User: How can a binder grip a site where exposed hydrophobic side chains lie among glutamates? The target is a DUF4926 domain-containing protein from Cyanophyceae, and the binder is an 85-residue minibinder.

Target: MNNPQLCDVIELLVDIAVSGLRVGDCLGQCAERNRGAIVEQHSDRAYEVEFTNETGETKALVVLSPEQFMVVWQSATEAWVPITERIAAMIRVLPEERQEEVLSFARSLYQAPV

Starting binder: DEEEEDEETRERIRRRIREYEREFRRLLRRLVMRGWEEDEEGRELMQRFIRAFRRLRSASPEEYYEARREFFRAWFRIIFVAFPQ

Here is the predicted structure of the unmutated complex.
């Protein structure tokens, strides 16, 4: 079971704008800019996540639904979520057509040289 | 009425801090078991983490959100350094 908990680190799956400022950059491949910590849970549908910049200032404090992020580090296990589980979480929110595209790509990697 | 509302706010904050303390102590124990106290950089990060938690634990309601921010900043830094991907 992969329910988000307090003190978990999450990564955004969607771009978020707060007062016109973009919080993350899901297309930019810089995972650190898309990560924040769960500081509060209002319900099983609403999690408050704090994002900070490199100087430690709050970049944003945003309420997110579970579909908008994935947990990447769990406080309960004190471990990063394995990459296969993170990939599965990302796929789960995709339409079936995009899931098929991911499967096709994965098959191509099976044939690729290491 | 203000007294009652202030007490409810203080109790909510205390309850949340107890939840953070549980996670803080578990992580700190893990770092000590990995020998972080033996290295100067590890000791410095641990001391900042501990100091941030102590500030959070003793924070007034007016200080709470800033103390929480500093605590999670220290938390995030520990995770990034201590648990490389």
């Amino acid at each position: 079971m992969n329910n988000p908990q307090l003190c978990d680190v999450i990564e955004l799956l969607v771009d978020i704008a707060v007062s016109g400022l973009r919080v993350g950059d899901c297309l930019g491949q810089c995972a650190e800019r898309n990560r924040g910590a769960i500081v509060e849970q209002h319900s099983d549908r609403a999690y408050e996540v704090e994002f900070t910049n490199e100087t430690g200032e709050t970049k944003a404090l945003v309420v997110l639904s579970p579909e908008q992020f994935m947990v990447v580090w769990q406080s309960a296990t004190e471990a990063w979520v394995p990459i296969t589980e993170r990939i599965a979480a990302m796929i789960r929110v995709l339409p079936e057509e995009r899931q098929e595209e991911v499967l096709s790509f994965a098959r191509s990697l099976y044939q690729a040289p290491v | 009425d203000e007294e009652e509302e202030d007490e409810e706010t203080r109790e909510r904050i205390r309850r949340r801090i107890r939840e953070y303390e549980r996670e803080f102590r578990r992580l700190l124990r893990r770092l000590v078991m990995r020998g972080w106290e033996e290295d100067e950089e590890g000791r410095e990060l641990m001391q900042r983490f501990i100091r941030a938690f102590r500030r959070l634990r003793s924070a007034s309601p007016e200080e709470y959100y800033e103390a929480r921010r500093e605590f999670f900043r220290a938390w995030f830094r520990i995770i990034f350094v201590a648990f490389p991907q």

Advisor: It has to cover the nonpolar surface while accommodating nearby charges and backbone groups. The binder's third helix lies over target strand residues including Cys7, Val39 and Trp73, while its first helix reaches target Glu40 and Glu78. All structures here, and the effect of every replacement, come from computation rather than measurement. Each trial is compared with the parent sequence, meaning the best design so far.

User: What does L27K do in the first helix?

Advisor: Predicted binding is much weaker. Binder Leu27 hydrogen-bonds to target Glu78 through its backbone. Lysine could do that too, yet the model finds no reliable placement for this variant, so the bond alone doesn't explain the loss.

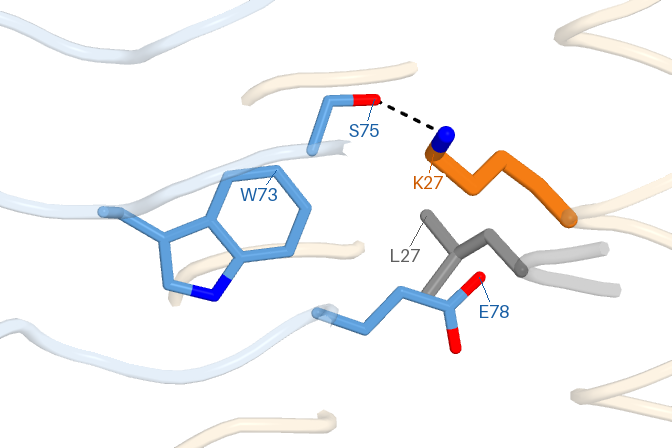
L27K, with the old side chain gray, the new one orange, and target Trp73, Ser75 and Glu78 blue. In every panel, a dashed line is a polar contact in that particular model; the text follows the consensus of the predictions, so the two can differ.

User: What about W75Y in the third helix?

Advisor: It is predicted to boost binding. Binder Trp75 rests against target Cys7 and Trp73 and hydrogen-bonds to the Cys7 backbone. Tyrosine preserves the Cys7 interactions and trades packing on Trp73 for a hydrogen bond, while binder Phe76 gains contact with target Gly36. The smaller ring and its hydroxyl may fit this partly polar spot better. W75Y enters the parent sequence.

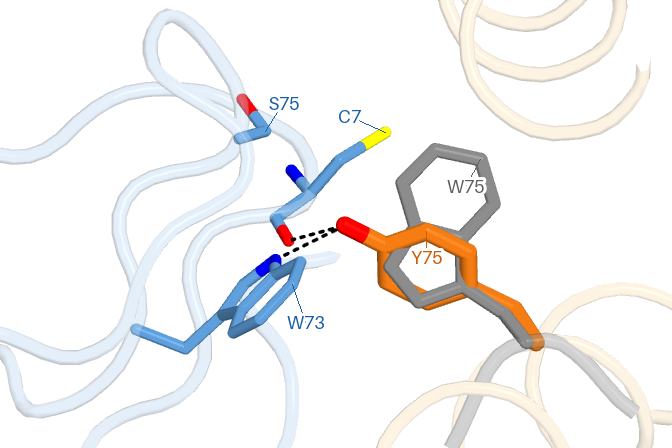
W75Y beside target Cys7, Trp73 and Ser75.

User: And F72Q, a helical turn away?

Advisor: The modelled interaction gets far weaker. Binder Phe72 covers target Cys7 and Val39, and with glutamine the complex becomes uncertain. A flexible, polar amide is probably a poor substitute for a ring on this nonpolar patch.

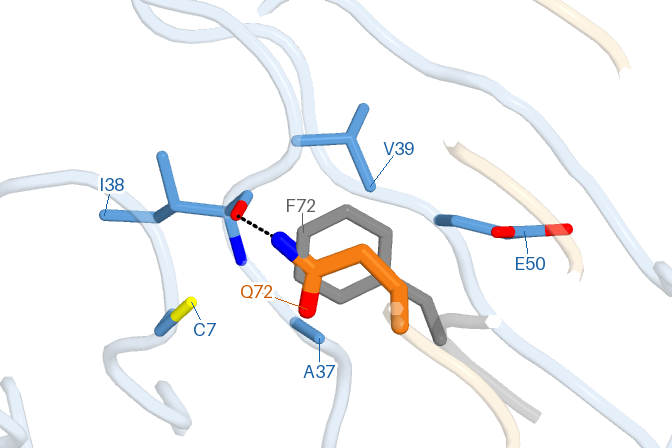
F72Q with target Cys7, Ala37 and Val39.

User: How does L27N fare?

Advisor: It is much less likely to bind, by the model. No dependable arrangement replaces the one in which Leu27's backbone meets target Glu78. Asparagine is polar and forms helices poorly, so it may unsettle this stretch of the binder.

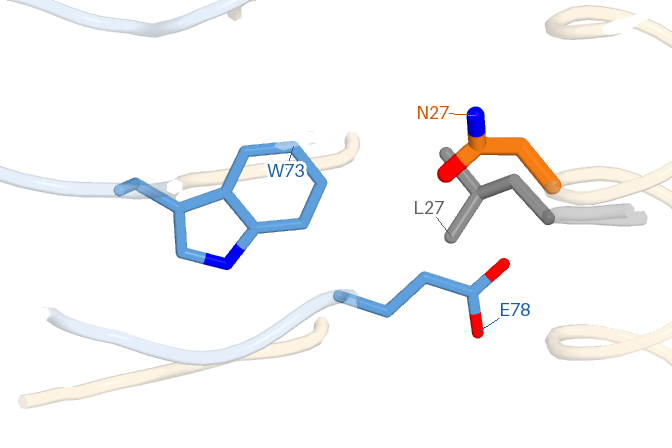
L27N near target Trp73 and Glu78.

User: What happens with R68V in the third helix?

Advisor: This replacement is predicted to diminish binding sharply. Binder Arg68 lies against target Val39, whereas the valine variant has no clear docking position. Arginine's long hydrocarbon stem can provide packing that short, branched valine may be unable to reach.

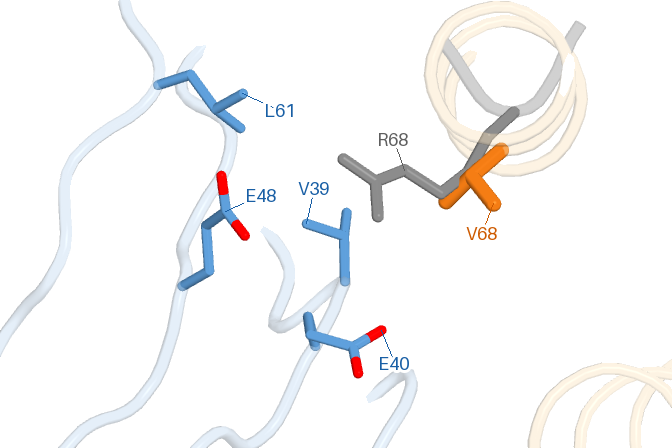
R68V with target Val39, Glu40, Glu48 and Leu61.

User: What is the effect of F72E?

Advisor: The variant is predicted to bind far more weakly. With the ring that covers target Cys7 and Val39 gone, the model cannot settle on a complex. Burying a carboxylate there would likely cost hydration and return little.

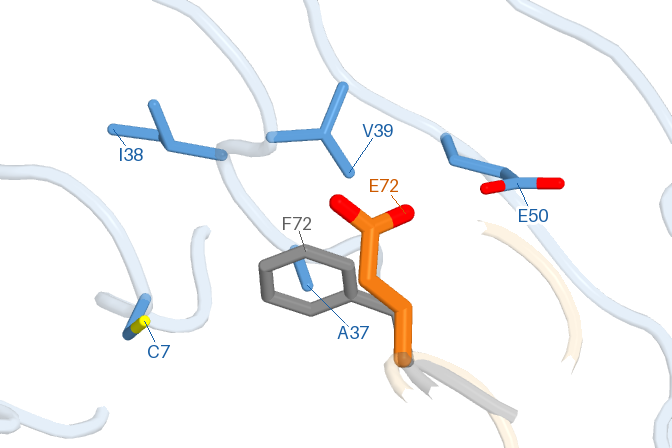
F72E laid onto the parent sequence's pose, with target Cys7, Ala37, Val39 and Glu50.

User: And R68A?

Advisor: Predicted binding is much weaker, and the binder's placement is uncertain. Alanine favors helices, so valine's poor helix propensity is unlikely to be the whole story here. Both replacements remove the long side chain that reaches target Val39.

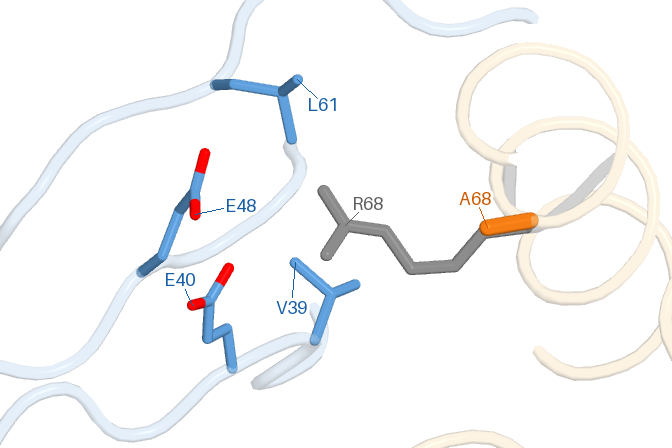
R68A beside target Val39, Glu40 and Glu48.

User: What does F83M do in the binder's terminal loop?

Advisor: The modelled interaction gets weaker. Like Phe83, methionine touches target Trp73 and makes a backbone hydrogen bond to target Trp80, but binder Arg26 loses its bond to the backbone of target Ser75. A rigid aromatic ring may seat the binder better, and Phe83 stays.

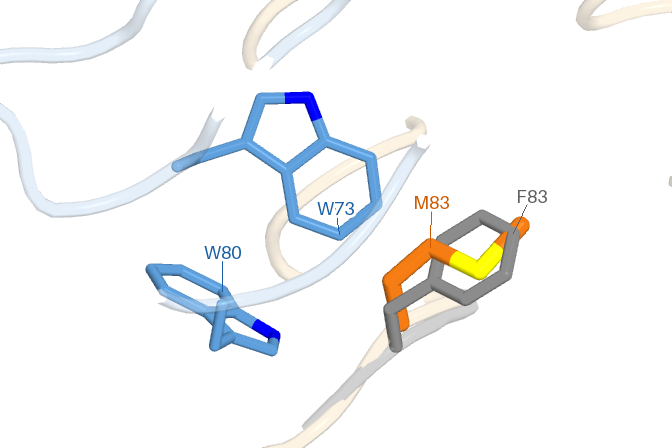
F83M with target Trp73 and Trp80.

User: How about F72Y?

Advisor: By the model, it is far less likely to bind. Tyrosine adds only a hydroxyl to the ring lying on target Cys7 and Val39, yet no convincing complex emerges. Taken with glutamine and glutamate, this suggests that the spot tolerates polar groups poorly.

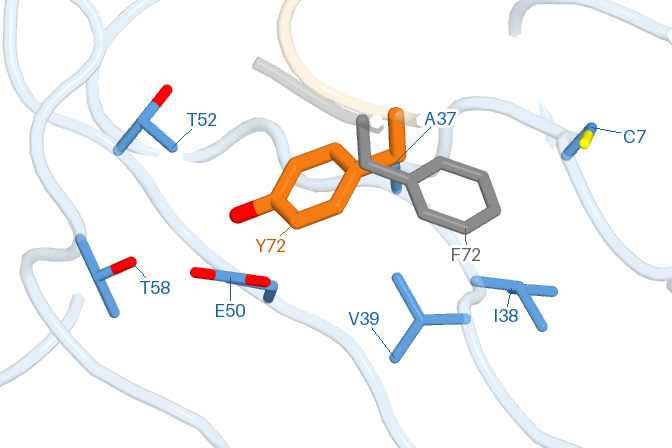
F72Y among target Cys7, Ala37, Val39, Glu50 and Thr52.

User: What comes of L27E?

Advisor: It is predicted to diminish binding greatly. The parent sequence has the backbone bond to target Glu78, while this variant cannot be placed reliably. Charge repulsion could contribute, but positive and neutral replacements also suffer, so losing leucine's hydrophobic character is the likelier common cause.

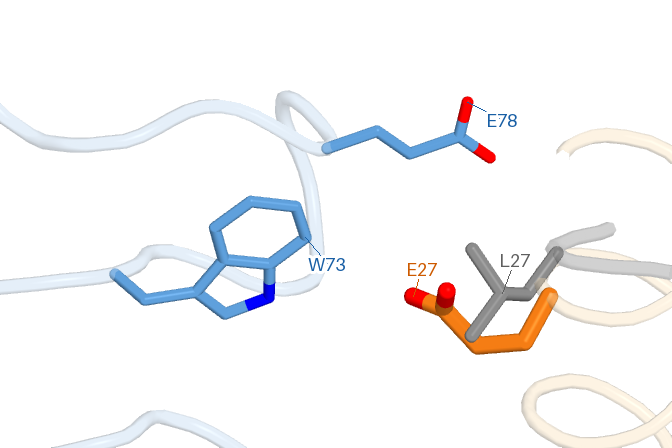
L27E next to target Trp73 and Glu78.

User: And the charge reversal E19R in the first helix?

Advisor: Predicted binding is about the same. Either side chain leans on target Leu6, suggesting that charge matters little here. Binder Arg68 gains a salt bridge to target Glu40, while binder Arg26 loses its bond to the target Ser75 backbone. The parent sequence keeps Glu19.

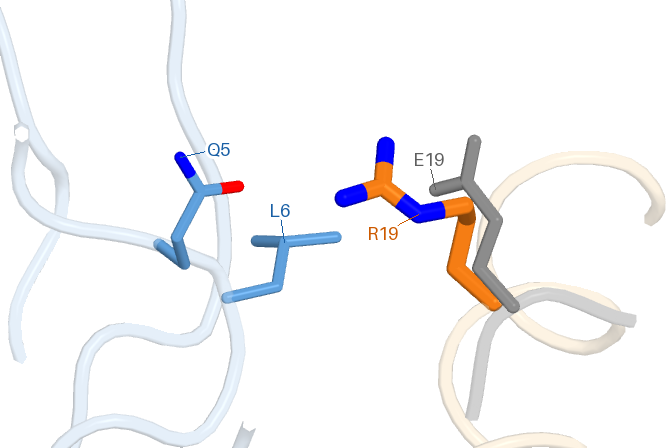
E19R with target Gln5 and Leu6.

User: What does R68Q do?

Advisor: The binder is predicted to bind much more weakly. Glutamine is fairly long, but the arrangement with Arg68 on target Val39 gives way to an uncertain one. Arginine's full reach, its positive charge near the target's glutamates, or both may be needed.

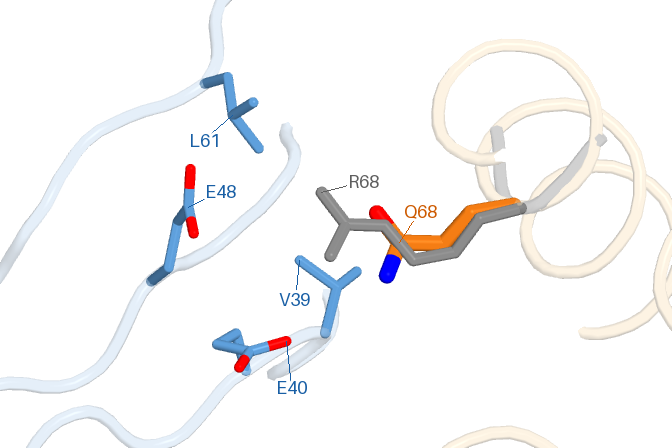
R68Q near target Val39, Glu40 and Glu48.

User: And its neighbor, with R69S?

Advisor: Predicted binding is stronger. Binder Arg69 rests against target Glu50 and Thr58 without forming a salt bridge, whereas serine hydrogen-bonds to Glu50. A short hydroxyl side chain may meet that carboxylate with less crowding and less loss of flexibility. R69S joins W75Y in the parent sequence.

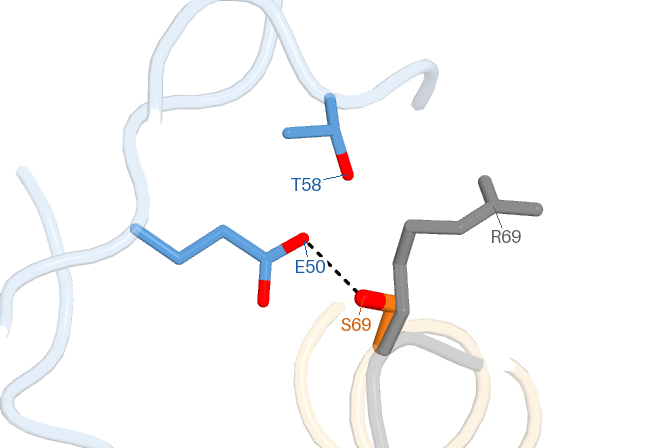
R69S with target Glu50 and Thr58.

User: What about I79V, farther along the third helix?

Advisor: The modelled interaction is essentially unchanged. Both side chains nestle against target Trp73 and Trp80, so isoleucine's extra carbon seems dispensable. Ile79 is retained.

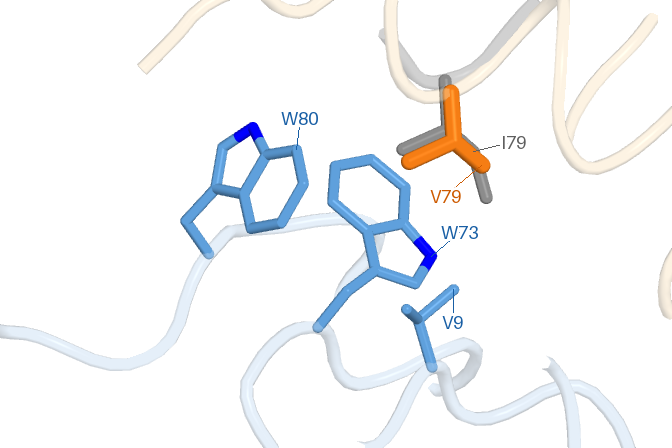
I79V beside target Val9, Trp73 and Trp80.

User: How does F76W fare in the same helix?

Advisor: It is predicted to bind far more weakly. Binder Phe76 contacts target Arg35 and Gly36; tryptophan keeps Arg35 but exchanges Gly36 for Val9. That shift alone hardly explains so large a loss, though the bigger ring may stop the helix from sitting close to the strands.

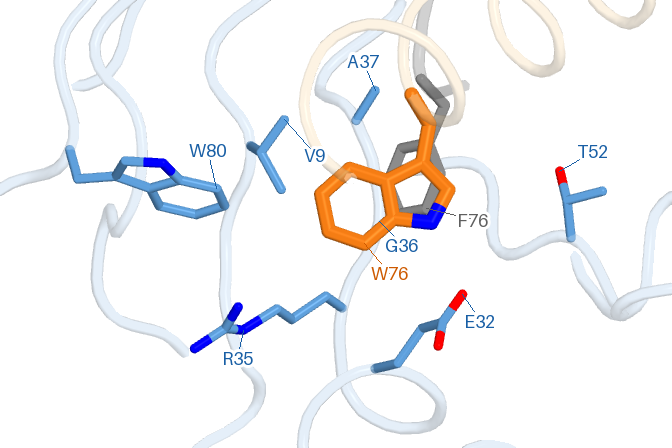
F76W with target Val9, Arg35, Gly36 and Ala37.

User: And F76L?

Advisor: This variant is predicted to bind more tightly. Leucine gives up target Arg35, keeps Gly36 and adds Val9 and Ala37. The gain comes even though binder Arg16 and Arg73 lose hydrogen bonds to the backbones of target Gln41 and Gly56, respectively. Given the tryptophan result, a compact hydrophobic side chain seems to fit best. F76L is carried forward.

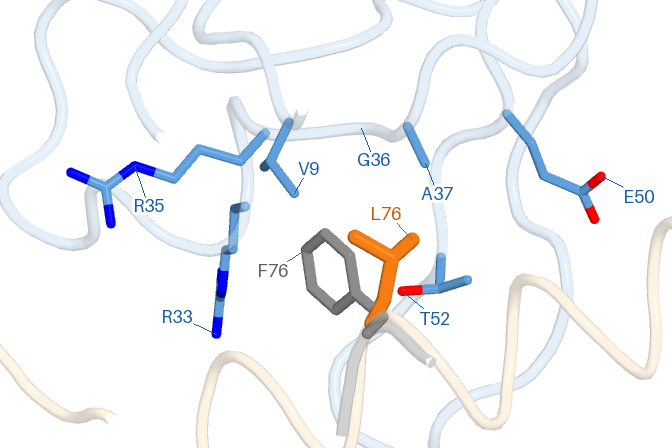
F76L among target Val9, Arg35, Gly36 and Ala37.

User: What happens with R68S?

Advisor: The modelled interaction gets much weaker. In the current parent sequence, Arg68 both touches target Val39 and forms a salt bridge with target Glu48. The serine variant has no well-defined complex, plausibly because serine lacks both the length and the charge.

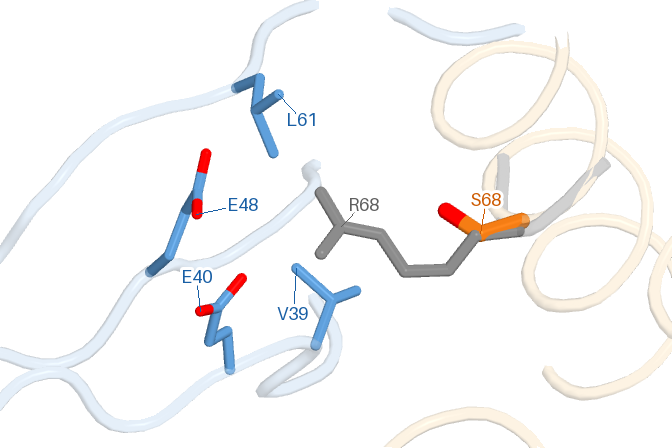
R68S with target Val39, Glu40, Glu48 and Leu61.

User: Which design comes out best overall?

Advisor: It is W75Y/R69S/F76L, whose predicted binding is much stronger than the starting binder's and whose interface is modelled with confidence.

Its sequence: DEEEEDEETRERIRRRIREYEREFRRLLRRLVMRGWEEDEEGRELMQRFIRAFRRLRSASPEEYYEARSEFFRAYLRIIFVAFPQ

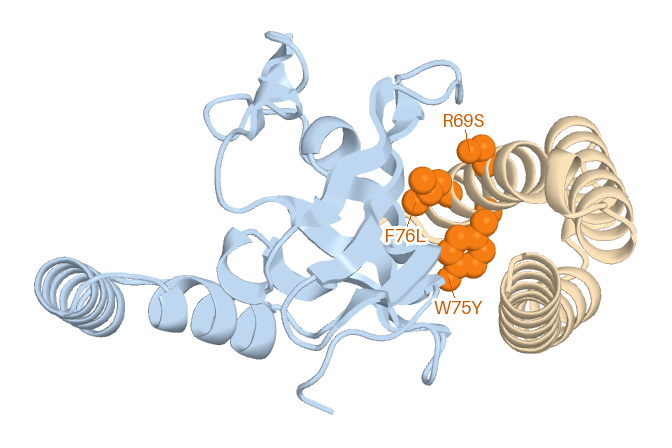
The whole final complex, with the target pale blue, the binder pale orange and the W75Y/R69S/F76L side chains as orange spheres.

User: So what does this target want from a binder?

Advisor: The predictions favor a closely fitted hydrophobic face on the third helix. Binder Phe72 supplies a nonpolar ring over target Cys7, Ala37 and Val39, and compact Leu76 covers target Val9, Gly36 and Ala37. Isoleucine or valine at binder position 79 meets target Trp73 and Trp80, with phenylalanine preferred to methionine at nearby position 83. Binder Tyr75 packs and hydrogen-bonds at target Cys7; its bond to target Trp73 is absent from the final model, so that bond may not be the source of its advantage.

Around this face, the predictions favor long, positive Arg68 by target Val39 and Glu48, and small Ser69 bonding to target Glu50. On the first helix they favor keeping Leu27, while position 19 accepts either glutamate or arginine. Arginines on that helix pair with target Glu40 and Glu78, though no trial tests them.

The changes to avoid, by the model, are polar or charged side chains at binder positions 27 and 72, even tyrosine at 72, shorter neutral residues at 68, and tryptophan's bulk at 76.